Client: My target is HndA, a subunit of a bacterial NADP-reducing hydrogenase: MQKTLAASPGTLRKRIKTLHEHYRDQPGALLTILETVQDSDECRYLSEESLTMVSEVTGVPLSRVWSVATFYSYFNLSPQGKHTITVCRGTACHTRGSLNLLREAMALMGVPDFREDEETVFTTADRLFTVRVVACFGQCALAPVVEVDGVIYSRVTVSQLCSLINGLRKGGKK

My starting minibinder has 64 residues: SRLRKRIEALLKRMREKFPDFYEEFGEYFLRKLEKNPNMSEQEELRMLRRVEALMAKIEAAAAQ

Computed backbone of the complex, before any changes:
């Protein structure tokens, strides 16, 4: 059962070069390149190898590439679990719904004593889920908001989130 | 749309209060809005989340 090969380093380098040439001298070029590299990675993260490659191709100093990648919390610097759950909590709002959502979800996934801080990432031991807790300095008018595998759900209930999690657990056994 | 207007308002505030961060991060989102006039509601929600999280990070960094 061999597989599907991940994109080769030569293919990734060529793609980065194409993006660099297309966005040359445009604001936000580095973010665009990094987002594309992360989104195309098999484990949806930015490896040290890929960050070095971005630096080499674009001419941006590696220290700057790292600074951008570490500052913007959208970027993952470690391999992500098969499914990603992001719970958004506004800092201006102490919504009991978002905290309860997180607690119930983590308990369902076998981590009942999970304690959040503003920027917490947790991957379950079976690597089925990566849970991310994010805090926004601003209003989240659609609270509670949860993102599951790139799909945004607003005004999410505990029941809805648990159903999504259970569905992913059963589907993942195939 | 209402979500697009909220994103634009956040980016305007970022430009006014944090011009260096706006130049590094904010202009990327503005260009995405300009290039994608027909974004779906899901795409707009996802972008709003990204911009709000970024703004919170910027404001926390500025408070140091």
């Amino acid at each position: 059962m061999q597989k599907t090969l991940a994109a080769s380093p030569g293919t990734l380098r060529k793609r980065i070069k194409t993006l660099h040439e297309h966005y040359r001298d445009q604001p936000g070029a580095l973010l665009t390149i990094l987002e594309t590299v992360q989104d195309s990675d098999e484990c949806r993260y930015l490896s040290e190898e890929s960050l070095t490659m971005v630096s080499e191709v674009t001419g941006v100093p590696l220290s700057r590439v790292w600074s951008v990648a570490t500052f913007y919390s959208y970027f993952n610097l470690s391999p992500q679990g098969k499914h990603t759950i992001t719970v958004c909590r506004g800092t201006a709002c102490h919504t009991r719904g978002s905290l309860n959502l997180l607690r119930e979800a983590m308990a369902l996934m076998g981590v009942p004593d999970f304690r959040e801080d503003e920027e917490t990432v947790f991957t379950t031991a079976d690597r089925l889920f990566t849970v991310r807790v994010v805090a926004c300095f601003g209003q989240c008018a659609l609270a509670p908001v949860v993102e599951v595998d790139g799909v945004i759900y607003s005004r999410v209930t505990v029941s809805q989130l648990c159903s999504l999690i259970n569905g992913l657990r059963k589907g993942g056994k195939k | 749309s209402r979500l697009r207007k909220r994103i634009e308002a956040l980016l305007k505030r970022m430009r006014e209060k944090f011009p260096d961060f706006y130049e590094e991060f904010g202009e990327y989102f503005l260009r995405k809005l300009e290039k994608n006039p027909n974004m779906s509601e899901q795409e707009e929600l996802r972008m709003l989340r990204r911009v709000e999280a970024l703004m919170a990070k910027i404001e926390a960094a500025a408070a140091q």

Where does it sit?

Consultant: The binder's second helix lies against target L31, V68, F71 and Y72, with salt bridges to target E35 and R64. Its third helix reaches from target F71 to a strand surface carrying C88, V145 and I152. All structures and binding outcomes here are computed, with no experiment behind them. Each variant makes swaps in the current lead, the best binder so far, and is judged against it.

Client: What does R31K/L54D do?

Consultant: It is predicted to destabilize the complex, so the starting design stays. Binder R31 only grazes target Q26 and P27, while binder L54 rests against target F71 and Y72. The variant cannot be placed reliably, but a carboxylate is probably a poor substitute for leucine beside those rings.

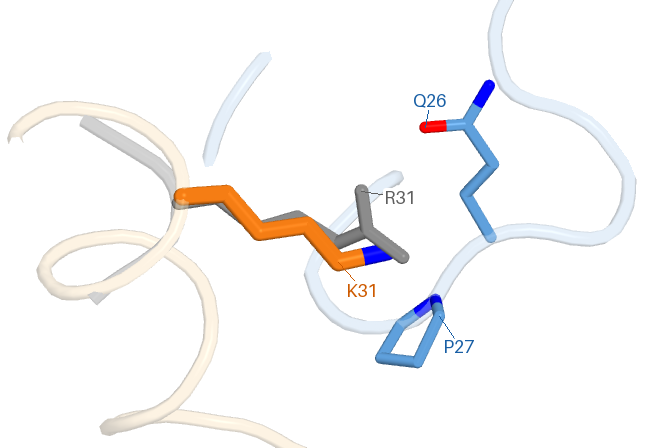
R31K near target Q26 and P27, with the old side chain gray, the new one orange and target residues blue. Here and below, any dashes link polar atoms that lie close in one sampled model; the text goes by what most predictions agree on, which may be fewer bonds.

Client: And R46K/R49Q?

Consultant: This pair is predicted to boost binding and becomes the current lead. Binder position 46 trades a salt bridge with target E147 for a hydrogen bond to the backbone of target G150. Binder position 49 moves from target C88 and V145 to F137. Removing a charge from that nonpolar patch may help, though neither swap is tested alone.

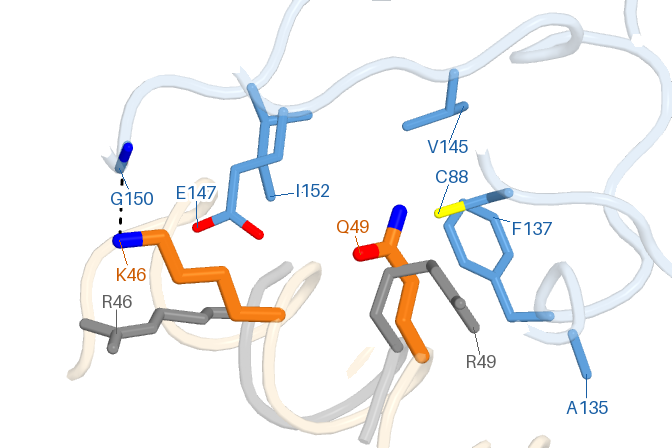
R46K/R49Q with target C88, F137, V145, E147, G150 and I152.

Client: How does E24V/Y28I fare?

Consultant: It is predicted to be severely damaging and is dropped. Binder E24 pairs with target R64 and touches V68; binder Y28 lies on target L31 and T32 and hydrogen-bonds to E35. Neither replacement can make those polar links, which may explain why no dependable binding arrangement emerges.

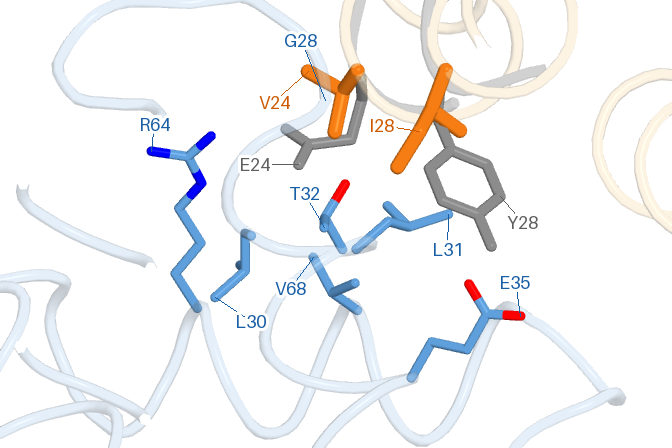
E24V/Y28I laid onto the earlier design's pose, beside target L31, T32, E35, R64 and V68.

Client: What about Q49F?

Consultant: The swap is predicted to stabilize the complex and is carried forward. Where glutamine touches target F137, phenylalanine settles against target L142, V145 and I152. As the only change, it earns the credit, probably because its ring covers aliphatic surface that a polar amide suits less well.

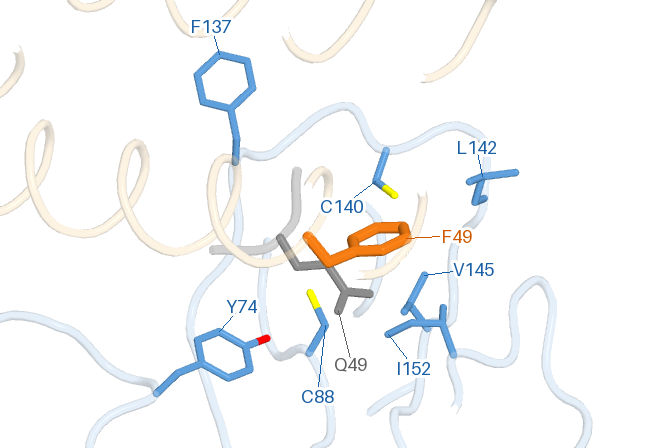
Q49F among target F137, L142, V145 and I152.

Client: What happens with E27Q/R50N?

Consultant: It is predicted to diminish binding, so the current lead holds. Binder position 27 touches target P27 either way. Binder R50 spans target Y72 and Y74 and pairs with E147, whereas asparagine reaches only Y72. The shorter reach seems the likelier cost, even though binder K46 takes over the salt bridge.

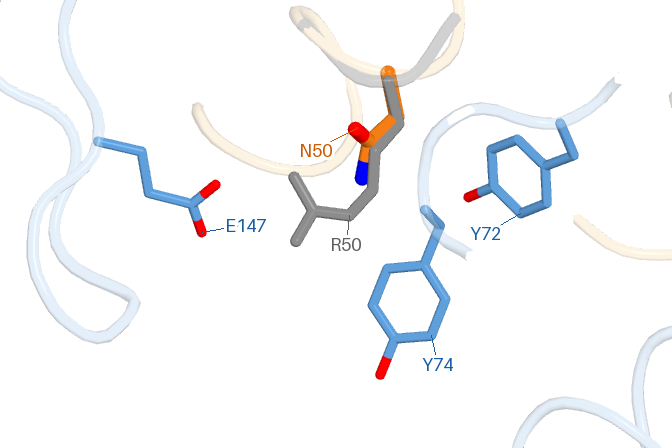
R50N beside target Y72, Y74 and E147.

Client: And R6L/A53Y?

Consultant: That variant is predicted to destabilize the complex greatly and is set aside. Binder L6 merely brushes target Q139. At binder position 53, a scarcely engaged alanine becomes a ring against target Y74, V134 and C136. Meanwhile, binder R50 leaves target Y72 and E147 for E35, and binder K57 loses its hydrogen bond to the target F71 backbone. The added bulk may displace its neighbors.

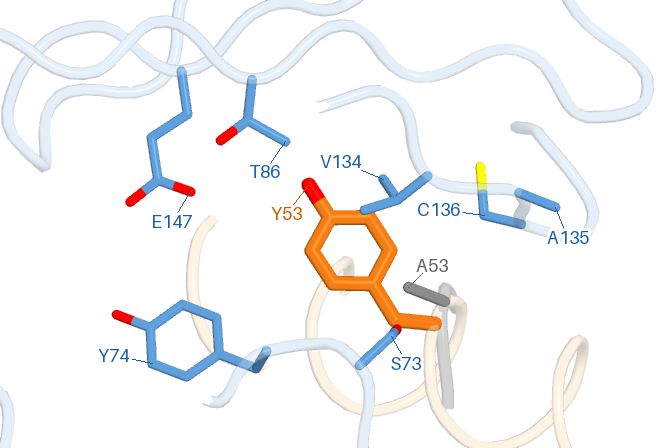
A53Y with target Y74, V134, A135 and C136.

Client: What does E52I/A53F give?

Consultant: It is predicted to diminish binding sharply and is not kept. Both positions go from glancing to firm contact: binder I52 with target C136, and binder F53 with target C88, V134 and C136. Yet binder R50 again abandons target Y72 and E147, suggesting that a ring at binder position 53 disturbs more than it adds.

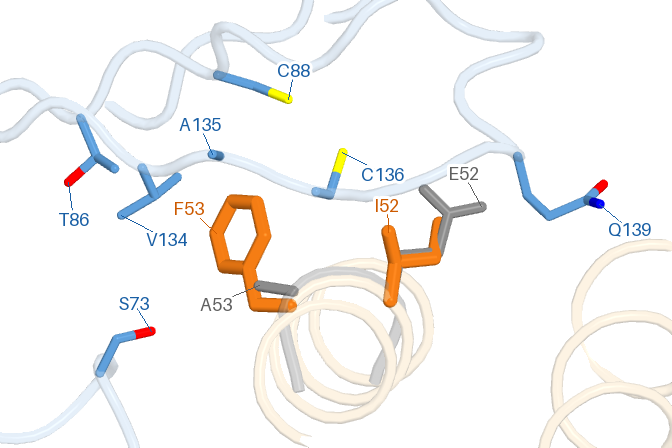
E52I/A53F near target C88, V134 and C136.

Client: How about R13L/R31K?

Consultant: The pair is predicted to be highly damaging, leaving the current lead in place. Binder position 13 has no lasting target contact before or after, and position 31 stays at the fringe near target P27. Binder F49 shifts from target L142 to T86 and C88, but the contacts do not explain so large a loss.

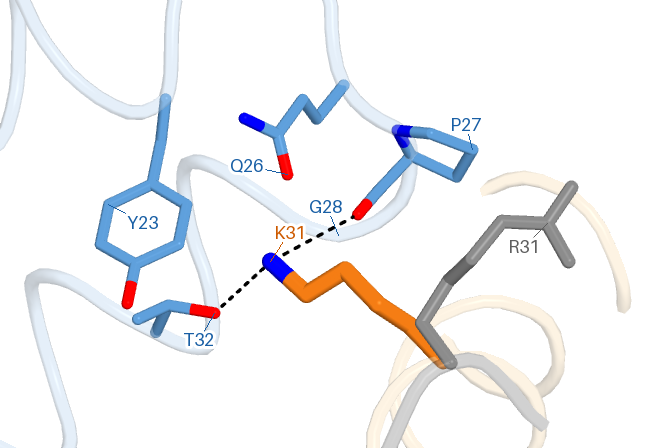
R31K beside target Y23, Q26 and P27.

Client: And E24L/Q42R?

Consultant: It is predicted to destabilize the complex severely and is discarded. Leucine cannot reproduce binder E24's salt bridge to target R64, and the other swap replaces a glutamine that hydrogen-bonds to the target I152 backbone. No reliable placement results, as with the earlier variant lacking E24, so that charge pair may be an anchor.

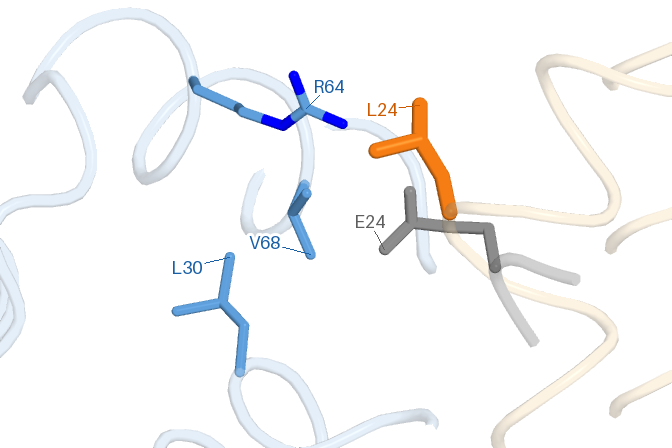
E24L with target L30, R64 and V68.

Client: What comes of L45W/K46R?

Consultant: This variant is predicted to diminish binding greatly, so neither swap stays. Binder position 45 moves from target I152 to L142, which binder F49 stops touching. Binder R46 keeps the hydrogen bond to target G150, but binder R50 switches from target E147 to E35. The tryptophan may be competing with F49 for space.

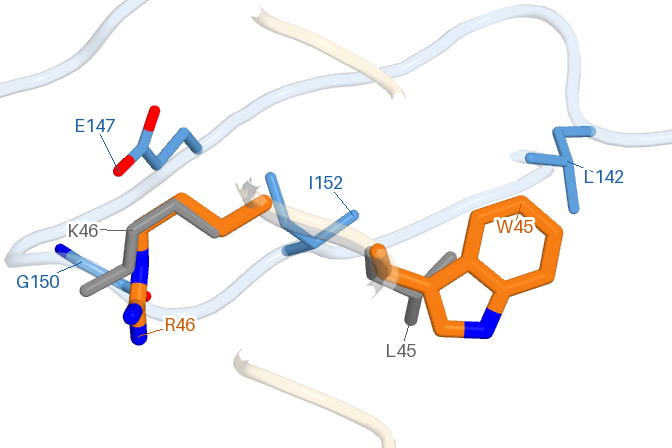
L45W/K46R near target L142, E147, G150 and I152.

Client: What about F29Y/A61I?

Consultant: It is predicted to be strongly damaging and is dropped. Binder Y29 keeps the contact with target Y72 and adds a hydrogen bond, while binder I61 engages target F71 more fully than alanine. The only contact lost is between binder E24 and target V68, which hardly accounts for the result.

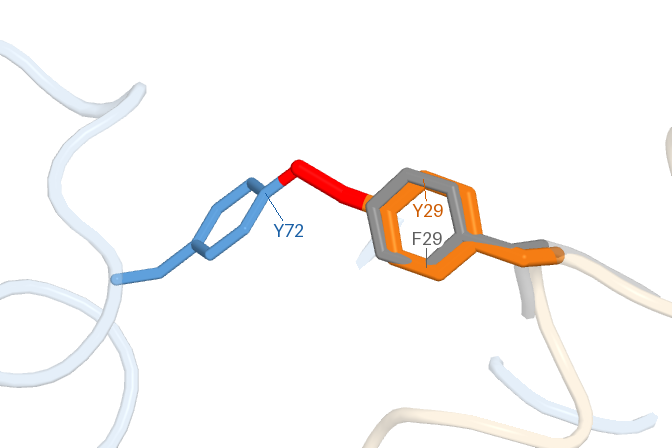
F29Y beside target Y72.

Client: How does Y28F/R50W/A56V do?

Consultant: The trio is predicted to be advantageous and becomes the current lead. Binder F28 retains target L31 and T32 but gives up the hydrogen bond to E35. Binder W50 sacrifices a salt bridge and spreads across target Y72, S73, Y74, V134 and E147. Binder V56 nestles against target A135, C136 and F137, a stretch alanine hardly reaches. Broader nonpolar coverage plausibly outweighs the lost polar links, though no single swap can take the credit.

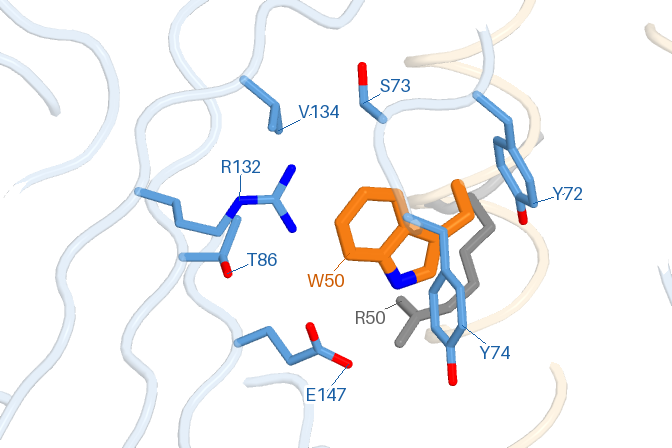
R50W among target Y72, S73, Y74, V134 and E147.

Client: And F21I/K46W?

Consultant: It is predicted to destabilize the complex badly, so the current lead stands. Binder F21 rests on target F71, but isoleucine finds no steady partner. Binder position 46 leaves target I152 for Y74, and binder W50 loses target Y72. Either the missing ring or crowding between the tryptophans could be responsible.

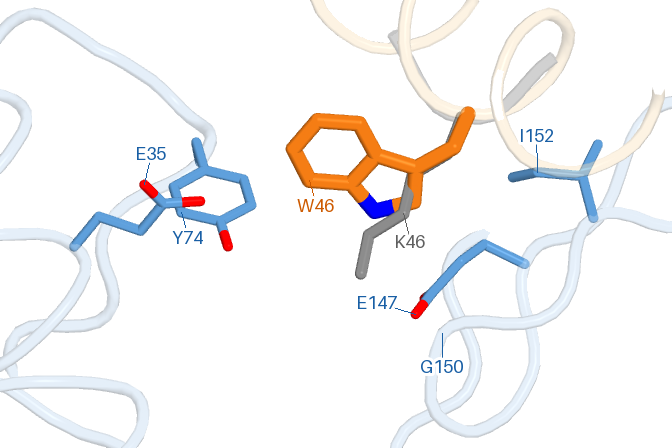
K46W with target Y74, G150 and I152.

Client: What does E27Y/F49W/W50I do?

Consultant: These swaps are predicted to diminish binding and are not adopted. Binder Y27 still touches target P27. Binder W49 extends phenylalanine's footprint to residues including target V134, F137 and E147, but binder I50 keeps only target Y72 and Y74. More contact at one position apparently fails to repay the loss next door.

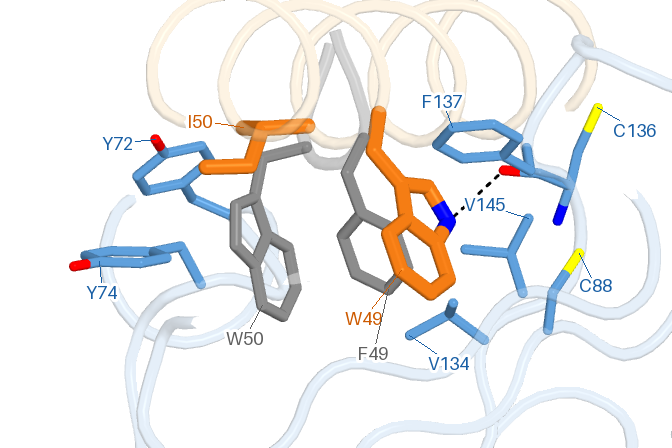
F49W/W50I near target Y72, Y74, C88, V134, F137 and V145.

Client: How about E27L?

Consultant: It is predicted to be tolerated, with no clear gain, so glutamate stays. Both side chains lean on target P27, suggesting that this contact does not depend on charge.

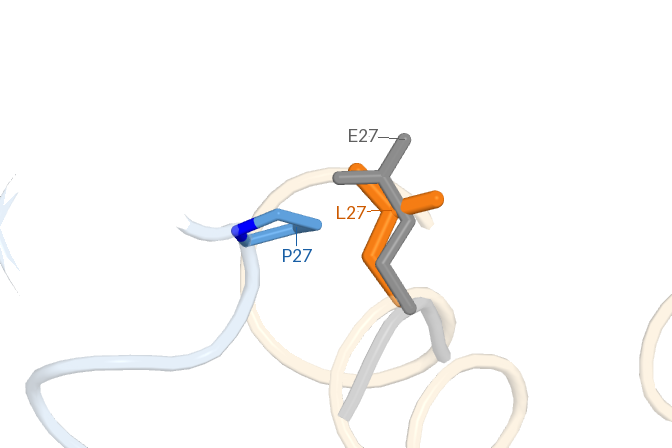
E27L beside target P27.

Client: And F21Y?

Consultant: Predicted binding is essentially unchanged, and the current lead remains. Either ring lies against target F71, so the hydroxyl seems to be accommodated. A hydrogen bond appears between binder E52 and target Q139 without evident benefit.

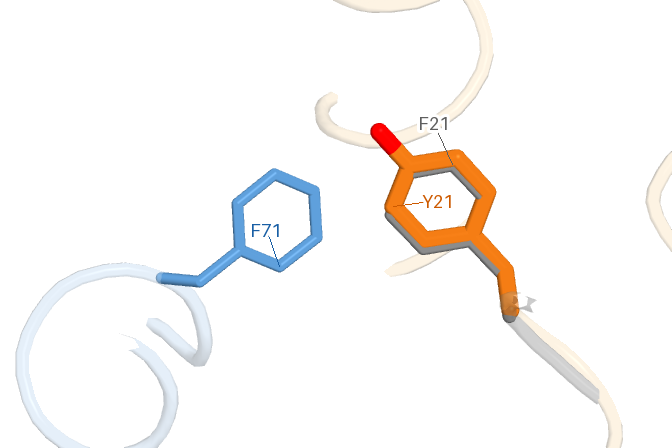
F21Y beside target F71.

Client: Which design is best overall?

Consultant: The one carrying Y28F/R46K/R49F/R50W/A56V relative to the start. It is predicted to bind far better, with a confidently modelled interface: SRLRKRIEALLKRMREKFPDFYEEFGEFFLRKLEKNPNMSEQEELKMLFWVEALMVKIEAAAAQ

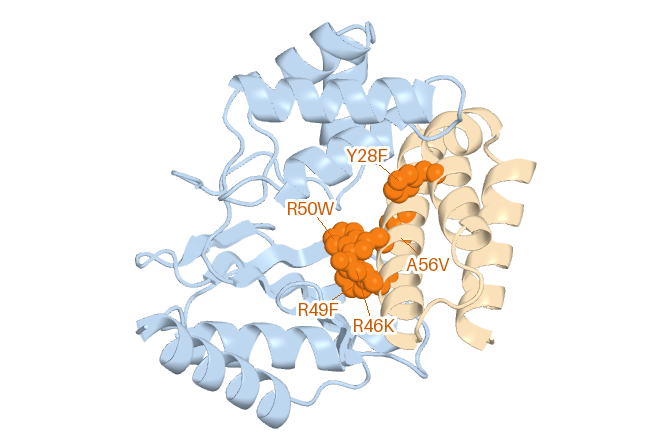
The final complex, with the target pale blue, the binder pale orange and side chains that differ from the start as orange spheres.

Client: So what does this target want from a binder?

Consultant: The predictions favor nonpolar coverage from the third helix: binder F49 on target C88, V145 and I152, binder W50 across target Y72, Y74 and V134, and compact binder V56 by target F137. Only F49's benefit is shown in isolation. On the second helix, they favor aromatic rings at binder positions 21, 25, 28 and 29 against target L31, F71 and Y72, plus binder E24 facing target R64. Binder position 27 accepts leucine, and 21 accepts tyrosine.

They argue against rings at binder position 53, tryptophan at 45 or 46, an acid at 54, smaller side chains at 50 and removal of the acid at 24, although each warning rests on combined swaps. Extra contact appears to pay most when it fills open surface without dislodging the neighbors.